# Mutating a nanobody against a DUF4911 domain-containing protein

Target, a DUF4911 domain-containing protein from Thermodesulfobacteriota: MTNLPSDQNRCCRALYLRIAPARIGLLKFLLEGYDNLAVLSTDEARSGCVRLLVPRSRYQELMRFLTAIAGKLHA

Starting nanobody, numbered sequentially along the chain: QVQLVESGGGLVQAGGSLRLSCAASESIDSFLSMGWFRQAPGPEREFVATIFRGGVLSYYRNSVKGRFTISRDNAKNTVYLQMNNMKPEDTAVYYCAAITGPGGVEESDVRYWGQGTQVTVSS

Folding the sequences together gives this model.
Amino acid sequence: MTNLPSDQNRCCRALYLRIAPARIGLLKFLLEGYDNLAVLSTDEARSGCVRLLVPRSRYQELMRFLTAIAGKLHA
Amino acid sequence: QVQLVESGGGLVQAGGSLRLSCAASESIDSFLSMGWFRQAPGPEREFVATIFRGGVLSYYRNSVKGRFTISRDNAKNTVYLQMNNMKPEDTAVYYCAAITGPGGVEESDVRYWGQGTQVTVSS
């Protein structure tokens, strides 16, 4: 293990997203259908600010997933 | 070869605001995402914000969420970073980044870099 910052950064990574508020439910549904790849929590629902918590070992998988579904999230 | 040109950097007092612009030499729809990284004194560029093609989804570094907003204007081939409530720790050279594959929050995800623009926040 090299270059280990906080405990949160060692096992999990938080990704802070801004998404259209109307699309939050769709994102949650898609994540649940993709083996619950990340845990979604709302940080500020009215502005569309959400947090995704993902294991560091699955971070690249999450980024590929978000890239693949970005068009479906379009309002 | 893609060129990215940043502008809008400068000196601002703590609590102040700046808006950075990044103009691309080709359509910004040709990239999967675009973003901003910054480098303070030290060796590493750190992720600041990324916005996906389509504009609906964006990512933020935790220390800037709620203060910074990334946006894009396809007609102008330009990506913006609105920086509000700036703090001395935001002082850095800010680099525009274009990403052609999955990712967007690691320095290694970046395919094309801008030349950088200095942002300095004074007390």
């Amino acid at each position: 293990m090299t270059n280990l910052p906080s405990d949160q950064n060692r096992c999990c990574r938080a990704l802070y997203l801004r998404i259209a508020p109307a699309r939050i439910g769709l994102l949650k549904f898609l994540l649940e259908g993709y083996d619950n790849l990340a845990v979604l929590s709302t940080d500020e629902a009215r502005s569309g600010c959400v947090r995704l918590l993902v294991p560091r070992s699955r971070y690249q998988e999450l980024m590929r997933f978000l890239t693949a579904i970005a068009g479906k999230l379009h309002a | 070869q893609v060129q990215l040109v940043e502008s809008g950097g400068g000196l601002v007092q703590a609590g102040g605001s700046l808006r950075l612009s990044c103009a691309a030499s080709e359509s910004i729809d040709s990239f999967l995402s675009m973003g901003w990284f910054r480098q303070a004194p030290g060796p590493e560029r750190e992720f600041v914000a990324t916005i996906f093609r389509g504009g609906v989804l964006s990512y933020y570094r935790n220390s800037v969420k709620g203060r910074f907003t990334i946006s894009r204007d396809n007609a102008k081939n330009t990506v913006y970073l609105q920086m509000n409530n700036m703090k001395p720790e935001d002082t850095a050279v800010y680099y525009c980044a274009a990403i052609t594959g999955p990712g967007g929050v690691e320095e290694s995800d970046v395919r094309y870099w801008g030349q950088g623009t200095q942002v300095t926040v004074s007390s």

All structures and binding outcomes here are computed predictions, not measurements.

## Step 1: L57V + S58N + V105L

These mutations alter CDR2 and CDR3 of a design with no reliable pose, so the old residues' partners are unknown. Predicted binding is reduced, and the start remains the incumbent. The variant cannot be placed reliably either, leaving the loss unexplained.

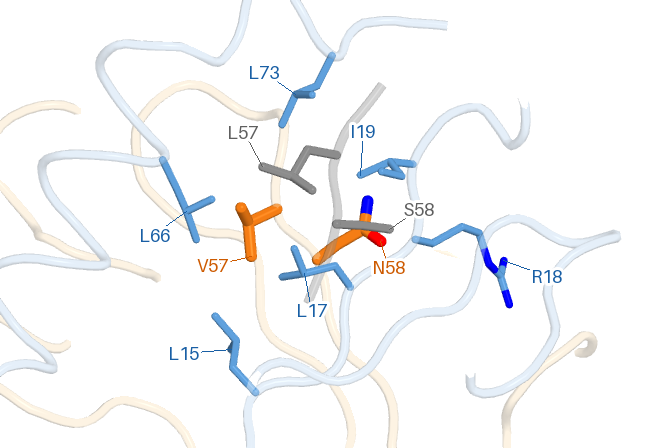
L57V and S58N near target Leu17, Arg18 and Leu66, with old side chains gray, new ones orange and target residues blue. Throughout, dashed lines are the polar contacts of just the one model drawn; a bond that most other predictions lack is treated as absent in the text.

## Step 2: V56Y + P102E + G103Q

Val56 in CDR2 and Pro102 and Gly103 in CDR3 likewise have no assignable contacts. Computed binding rises sharply, making this the incumbent. A confident pose emerges: Tyr56 rests against target Leu73 and His74, Glu102 forms a salt bridge with target Arg64, and Gln103 grazes target Met63 and Thr67. An aromatic ring and a complementary charge plausibly anchor the loops, though their contributions cannot be separated.

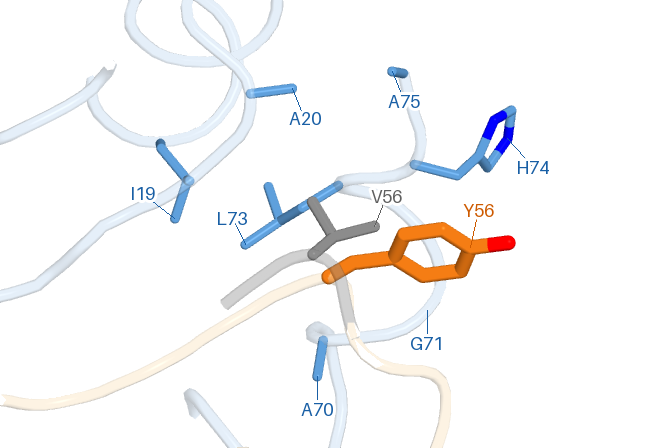
V56Y beside target Leu73 and His74.

## Step 3: S58F + Y59A + G104H

Binder Ser58 makes a backbone hydrogen bond with target Arg18, binder Tyr59 covers target Leu15, Leu17, Met63 and Leu66, and Gly104 has no stable partner. The combination is a large predicted loss and is discarded. The pose becomes uncertain, perhaps because alanine leaves that hydrophobic patch uncovered.

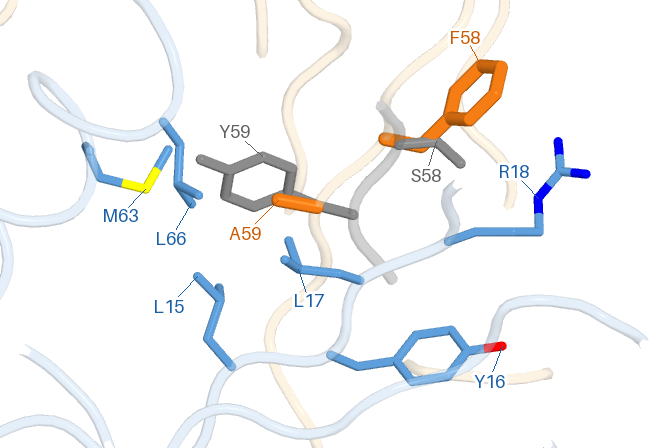
Y59A and S58F with target Leu15, Leu17, Arg18 and Met63.

## Step 4: F52L + Y59K + G104S

Phe52 in CDR2 lies against the target helix at Thr67 and Ala70, while binder Tyr59 and Gly104 are as before. These mutations are expected to hurt badly and are dropped. No dependable pose remains. Lysine would bring charge to a nonpolar patch, and leucine offers the helix less surface.

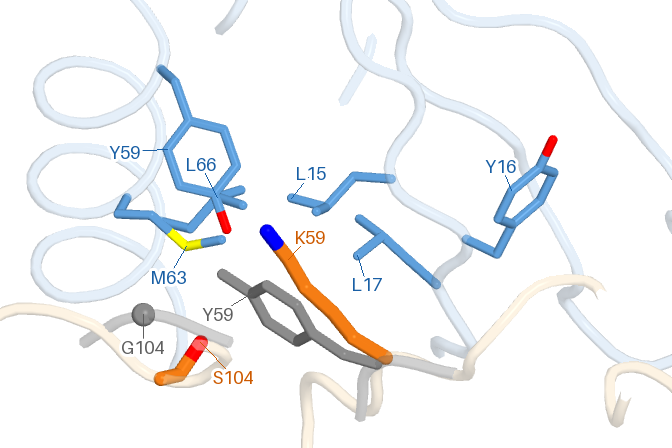
Y59K and G104S, overlaid on the earlier pose, near target Leu15, Leu17 and Met63.

## Step 5: F52W + S58R + Q103A

Binder Phe52 and Gln103 meet the helix around target Thr67, and Ser58 bonds to the target's Arg18 backbone. Computed binding falls steeply, so the incumbent stands. The placement is unreliable; tryptophan may crowd the helix, or the new arginine may repel target Arg18.

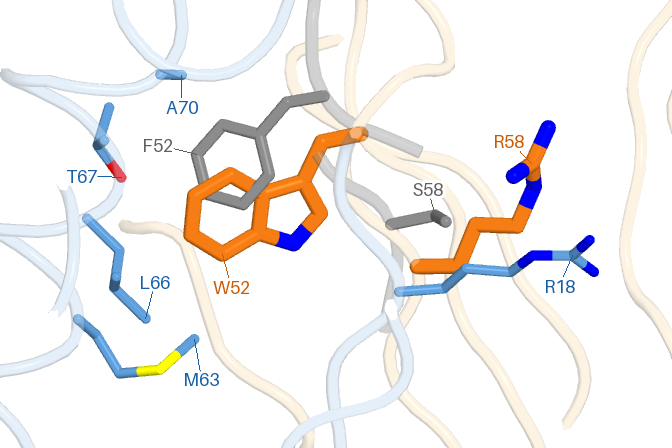
F52W and S58R with target Arg18, Thr67 and Ala70.

## Step 6: L57I + Y59M + E102D + V105Y

In CDR2, Leu57 touches target Leu17 and Leu73, and Tyr59 covers the hydrophobic patch. In CDR3, Glu102 pairs with target Arg64, and Val105 brushes target Arg13, Tyr59 and Met63. Predicted binding is improved, and all four mutations enter the incumbent.

Ile57 adds target Ile19, Leu66 and Ala70, while Met59 keeps only target Leu15 and Leu17. Asp102 lies against target Arg64 and Thr67 without the salt bridge. Tyr105 contacts target Met63 and makes a backbone hydrogen bond to target Tyr59, and binder Tyr56 now reaches target Gly71. Fuller packing between the target's strand and helix may outweigh the lost bridge.

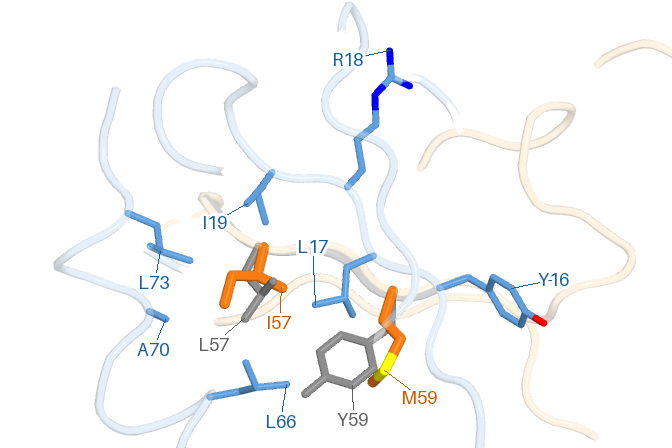
L57I and Y59M among target Leu17, Ile19, Leu66, Ala70 and Leu73.

## Step 7: M34V + Y56V + M59Y + Y105V

Met34 in CDR1 has no lasting target contact. Binder Tyr56 spans target Gly71, Leu73 and His74, Met59 meets target Leu15 and Leu17, and Tyr105 engages target Tyr59 and Met63. The variant is a much poorer predicted binder and is set aside. Val56 misses target Gly71, Val105 lacks the hydrogen bond, and binder Phe52 and Ile57 both lose target Leu66, suggesting a looser fit along the helix.

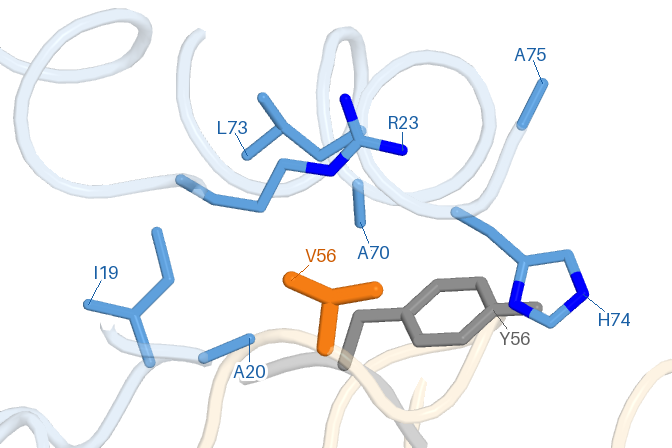
Y56V near target Ala70, Leu73 and His74.

## Step 8: M59I + G101R + D102E

Binder Met59 touches target Leu15 and Leu17, Gly101 has no regular partner, and Asp102 meets target Arg64 and Thr67. Computed binding goes down, and the incumbent holds. Arg101 finds no partner and Glu102 merely keeps aspartate's contacts. Ile59 loses target Leu15, so a branched side chain may fit here less well than flexible methionine.

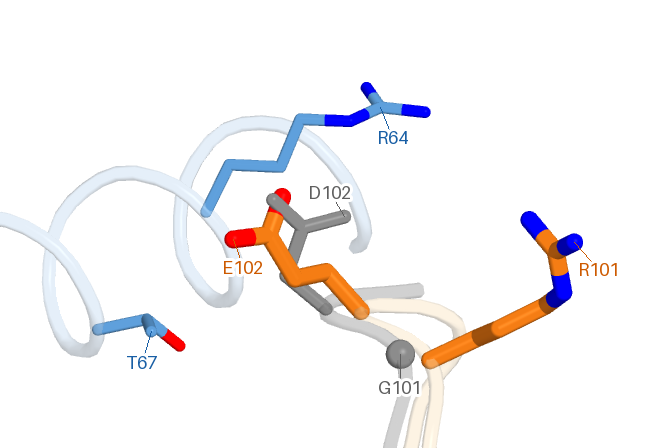
D102E and G101R with target Arg64 and Thr67.

## Step 9: F52V + D102P + Y105K

All three old residues face the target helix: Phe52 at Leu66 and Thr67, Asp102 at Arg64 and Thr67, and Tyr105 at Tyr59 and Met63. A large predicted loss rules the set out. The model cannot settle on a pose, possibly because two rings and the acid beside target Arg64 disappear together.

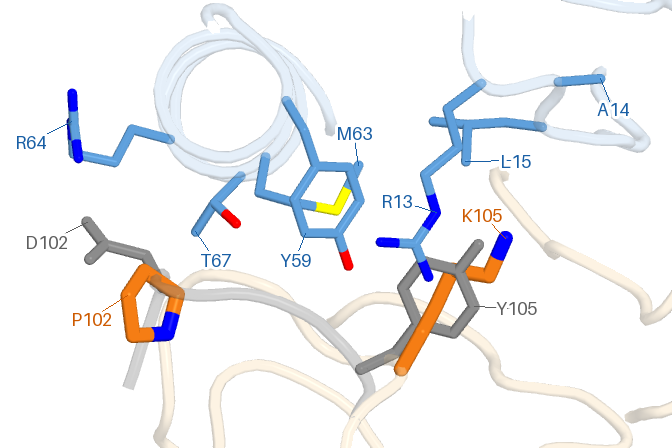
D102P and Y105K, overlaid on the earlier pose, near target Tyr59, Met63 and Arg64.

## Step 10: Y56V + M59Y + Y105S

Binder Tyr56 sits by target Gly71, Leu73 and His74, Met59 on the target strand, and Tyr105 by target Met63. Predicted binding is greatly reduced, and nothing is kept. The pose is now uncertain. Sharing Y56V and M59Y with step 7 casts suspicion on that pair without isolating either.

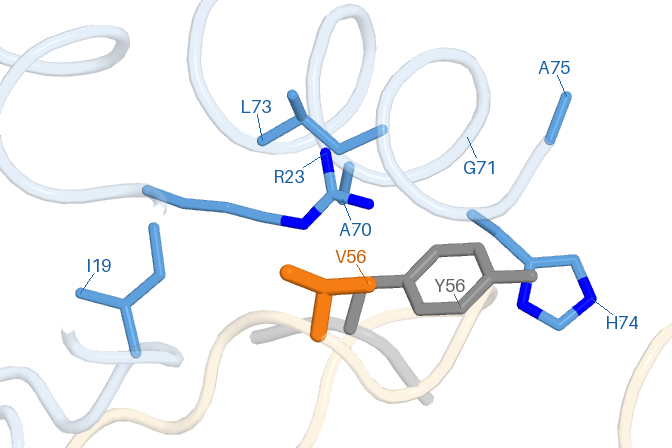
Y56V with target Gly71, Leu73 and His74.

## Step 11: Y56W + I57L + D102G + Y105F

Binder Tyr56 and Ile57 share target Leu73, Asp102 lies against target Arg64, and Tyr105 bonds to target Tyr59. The set is expected to hurt considerably and is dropped.

Trp56 reaches widely, adding target Ile19, Arg23, Ile69 and Ala70, with hydrogen bonds to the target's Ala20 and Ala70 backbones. However, Leu57 loses target Ala70 and Leu73, Gly102 only skims the helix, and Phe105 lacks the hydrogen bond. Extra contact at one position apparently cannot offset these losses.

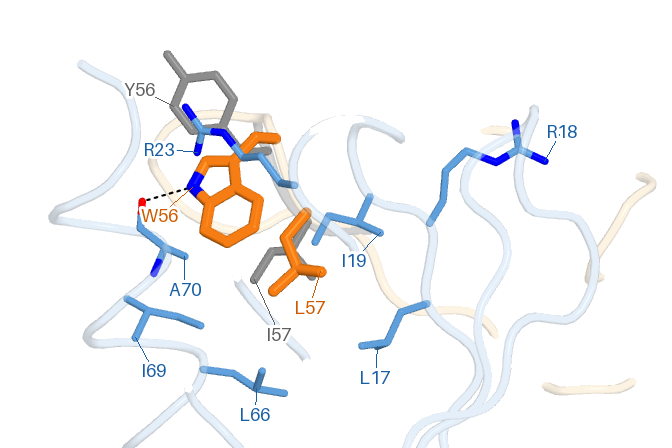
Y56W and I57L among target Ile19, Arg23, Leu66 and Ala70.

## Step 12: L32Y + Y56I + G104L

Leu32 in CDR1 touches target Thr67, binder Tyr56 covers the helix end, and Gly104 grazes target Tyr59 and Met63. Computed binding drops a long way, leaving the incumbent in place. Without a trustworthy pose, the lost ring at 56 and added bulk at 32 or 104 all remain possible causes.

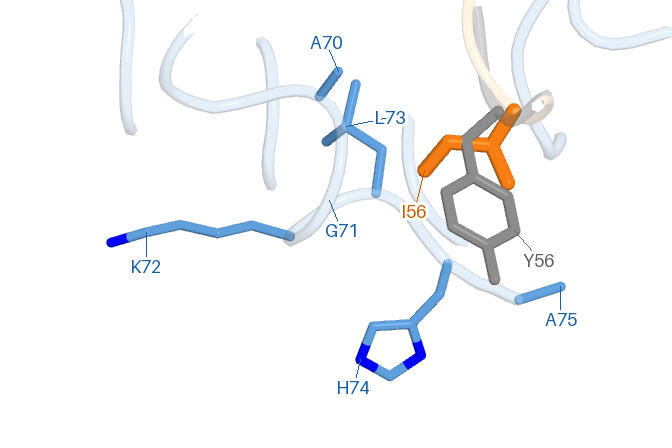
Y56I, overlaid on the earlier pose, beside target Gly71, Leu73 and His74.

## Step 13: G101R + D102E + Y105V

Within CDR3, Gly101 has no stable partner, Asp102 meets target Arg64 and Thr67, and Tyr105 engages target Tyr59 and Met63. This is a better predicted binder and becomes the incumbent.

Glu102 restores the salt bridge to target Arg64, and Val105 keeps the backbone hydrogen bond, which needs no ring. Arg101 makes no steady contact. Binder Met59 and Gln103 settle against target Met63, although Leu32 loses target Thr67 and Ile57 loses target Ile19. Step 8 also had G101R + D102E, so their value seems to depend on Met59, Val105 or both in the binder.

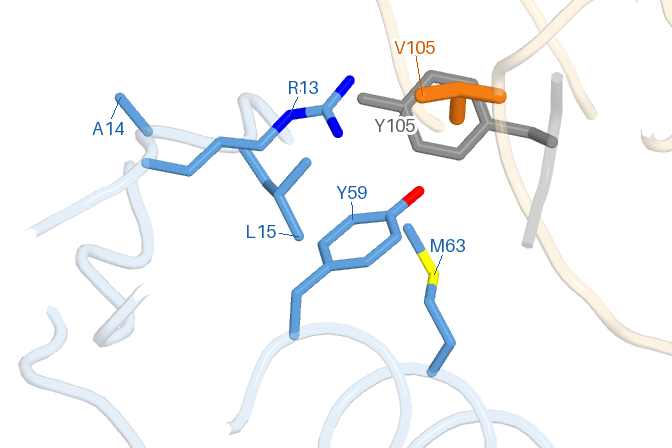
Y105V near target Arg13, Tyr59 and Met63.

## Step 14: Y56V + M59Y + E106Q

Binder Tyr56 still covers the helix end, Met59 touches target Leu17 and Met63, and Glu106 in CDR3 forms a salt bridge with target Arg13. The predicted loss is large, and the variant is discarded. No firm pose survives. Neutral glutamine cannot form that bridge, which may compound the CDR2 mutations.

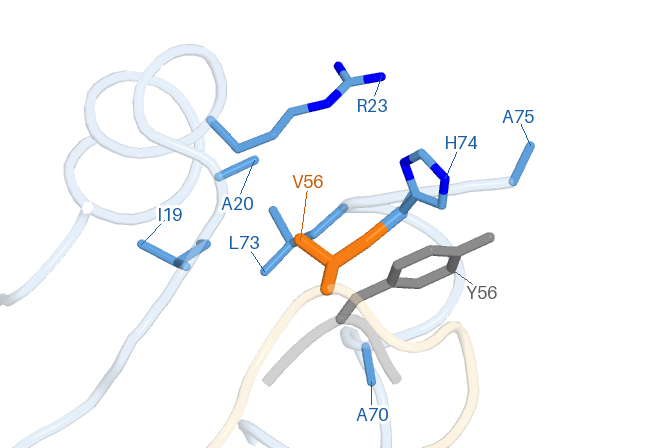
Y56V beside target Ala70, Leu73 and His74.

## Step 15: Y56V + S58E + E102R + E106P

Binder Tyr56 meets target Gly71, Leu73 and His74, Ser58 bonds to the target's Arg18 backbone, and Glu102 and Glu106 pair with target Arg64 and Arg13. Predicted binding is sharply reduced, so the incumbent stays.

The pose shifts. Glu58 gains a salt bridge to target Arg18, but Arg102 and Pro106 make no steady contact, and Ile57 loses target Leu66 and Leu73. The new bridge probably cannot replace CDR3's charge pairing.

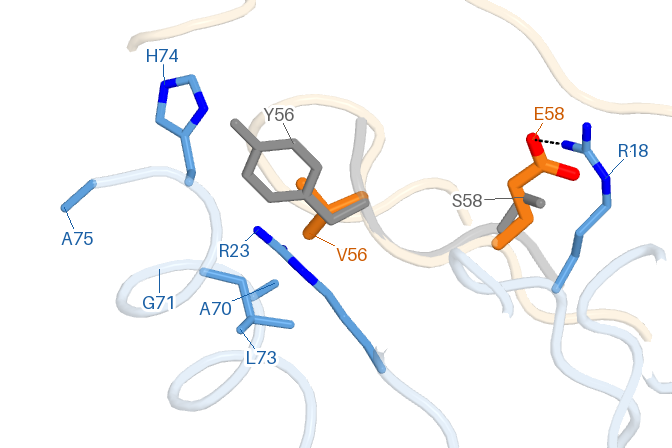
Y56V and S58E with target Arg18, Ala70 and Leu73.

## Step 16: Y56H + I57L + S58H

Binder Tyr56 covers the helix end, Ile57 nestles among target Leu17, Leu66, Ala70 and Leu73, and Ser58 bonds to target Arg18. Computed binding goes far down, and these mutations are dropped. Leu57 retains its neighbors and His58 keeps the backbone bond, but His56 touches only target His74 and Glu102 loses its salt bridge. The smaller, more polar ring may anchor CDR2 less well.

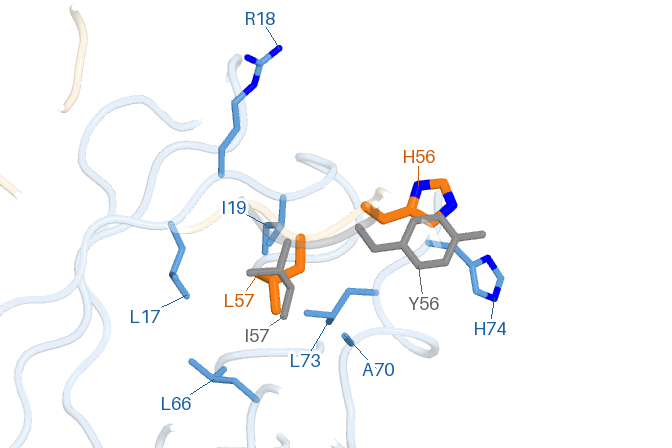
I57L and Y56H among target Leu17, Leu66, Leu73 and His74.

## Step 17: M59Y + Q103G + E106N

Binder Met59 and Gln103 both contact target Met63, while Glu106 pairs with target Arg13. The result is a far poorer predicted binder and is not kept. Its pose is unresolved. Binder Tyr59 was compatible with a confident pose in step 2, so the lost charge or glutamine side chain may matter more.

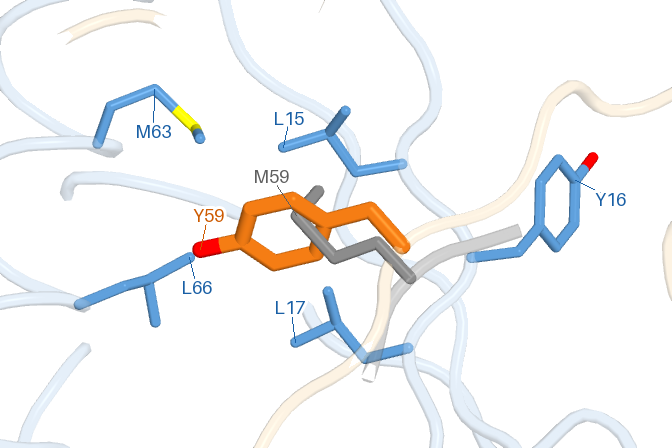
M59Y with target Leu15, Leu17, Met63 and Leu66.

## Step 18: F52L + I57L + G104R + E106K

Binder Phe52 and Ile57 share target Leu66, Gly104 skims target Tyr59 and Met63, and Glu106 pairs with target Arg13. These mutations are expected to hurt severely, and the incumbent is retained. No credible pose results; new positive charges near target Arg13 could repel it while helix packing weakens.

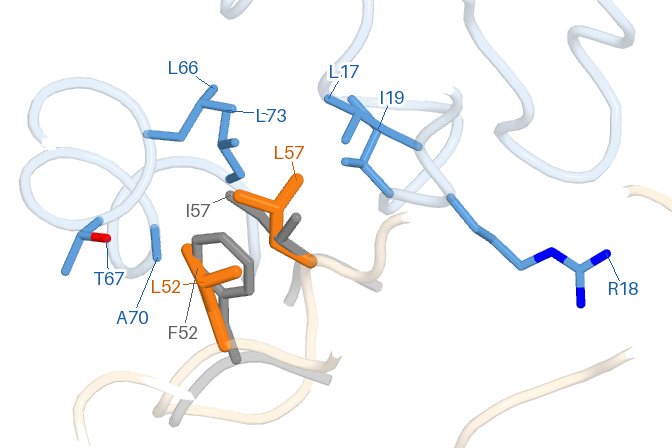
I57L and F52L near target Leu17, Leu66, Thr67 and Ala70.

## The final design and what the target favors

The step 13 design is the best overall, a far better predicted binder than the start, with a confidently modelled interface. It carries V56Y + L57I + Y59M + G101R + P102E + G103Q.

Final sequence: QVQLVESGGGLVQAGGSLRLSCAASESIDSFLSMGWFRQAPGPEREFVATIFRGGYISMYRNSVKGRFTISRDNAKNTVYLQMNNMKPEDTAVYYCAAITREQGVEESDVRYWGQGTQVTVSS

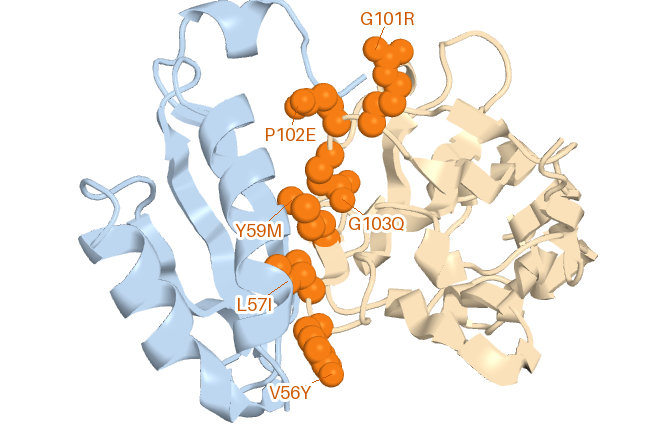
The final complex, target pale blue and binder pale orange, with side chains that differ from the start as orange spheres.

No mutation was tested alone, so these preferences are inferred. The predictions favor a hydrophobic CDR2 against the target's strand and helix. Binder Phe52 meets target Leu66 and Thr67, and Tyr56 covers target Gly71, Leu73 and His74. Branched Ile57 fits among target Leu17, Leu66, Ala70 and Leu73, and flexible Met59 spans target Leu17 and Met63.

Along the target strand, binder Ser58 and framework Tyr60 make backbone hydrogen bonds with target Arg18 and Tyr16, respectively. The framework, never varied, also places Asn62 and Lys65 against target Tyr16, pairs Lys65 with target Asp43, and hydrogen-bonds Thr69 to target Arg18.

In CDR3, the predictions favor glutamates at 102 and 106, facing target Arg64 and Arg13, with Gln103 against target Met63. Valine suffices at 105 for the backbone bond to target Tyr59, and Arg101 has no evident interface role.

They disfavor combinations that replace binder Phe52, Tyr56, Ser58 or Gly104, put alanine or lysine at binder position 59, or remove either CDR3 acid.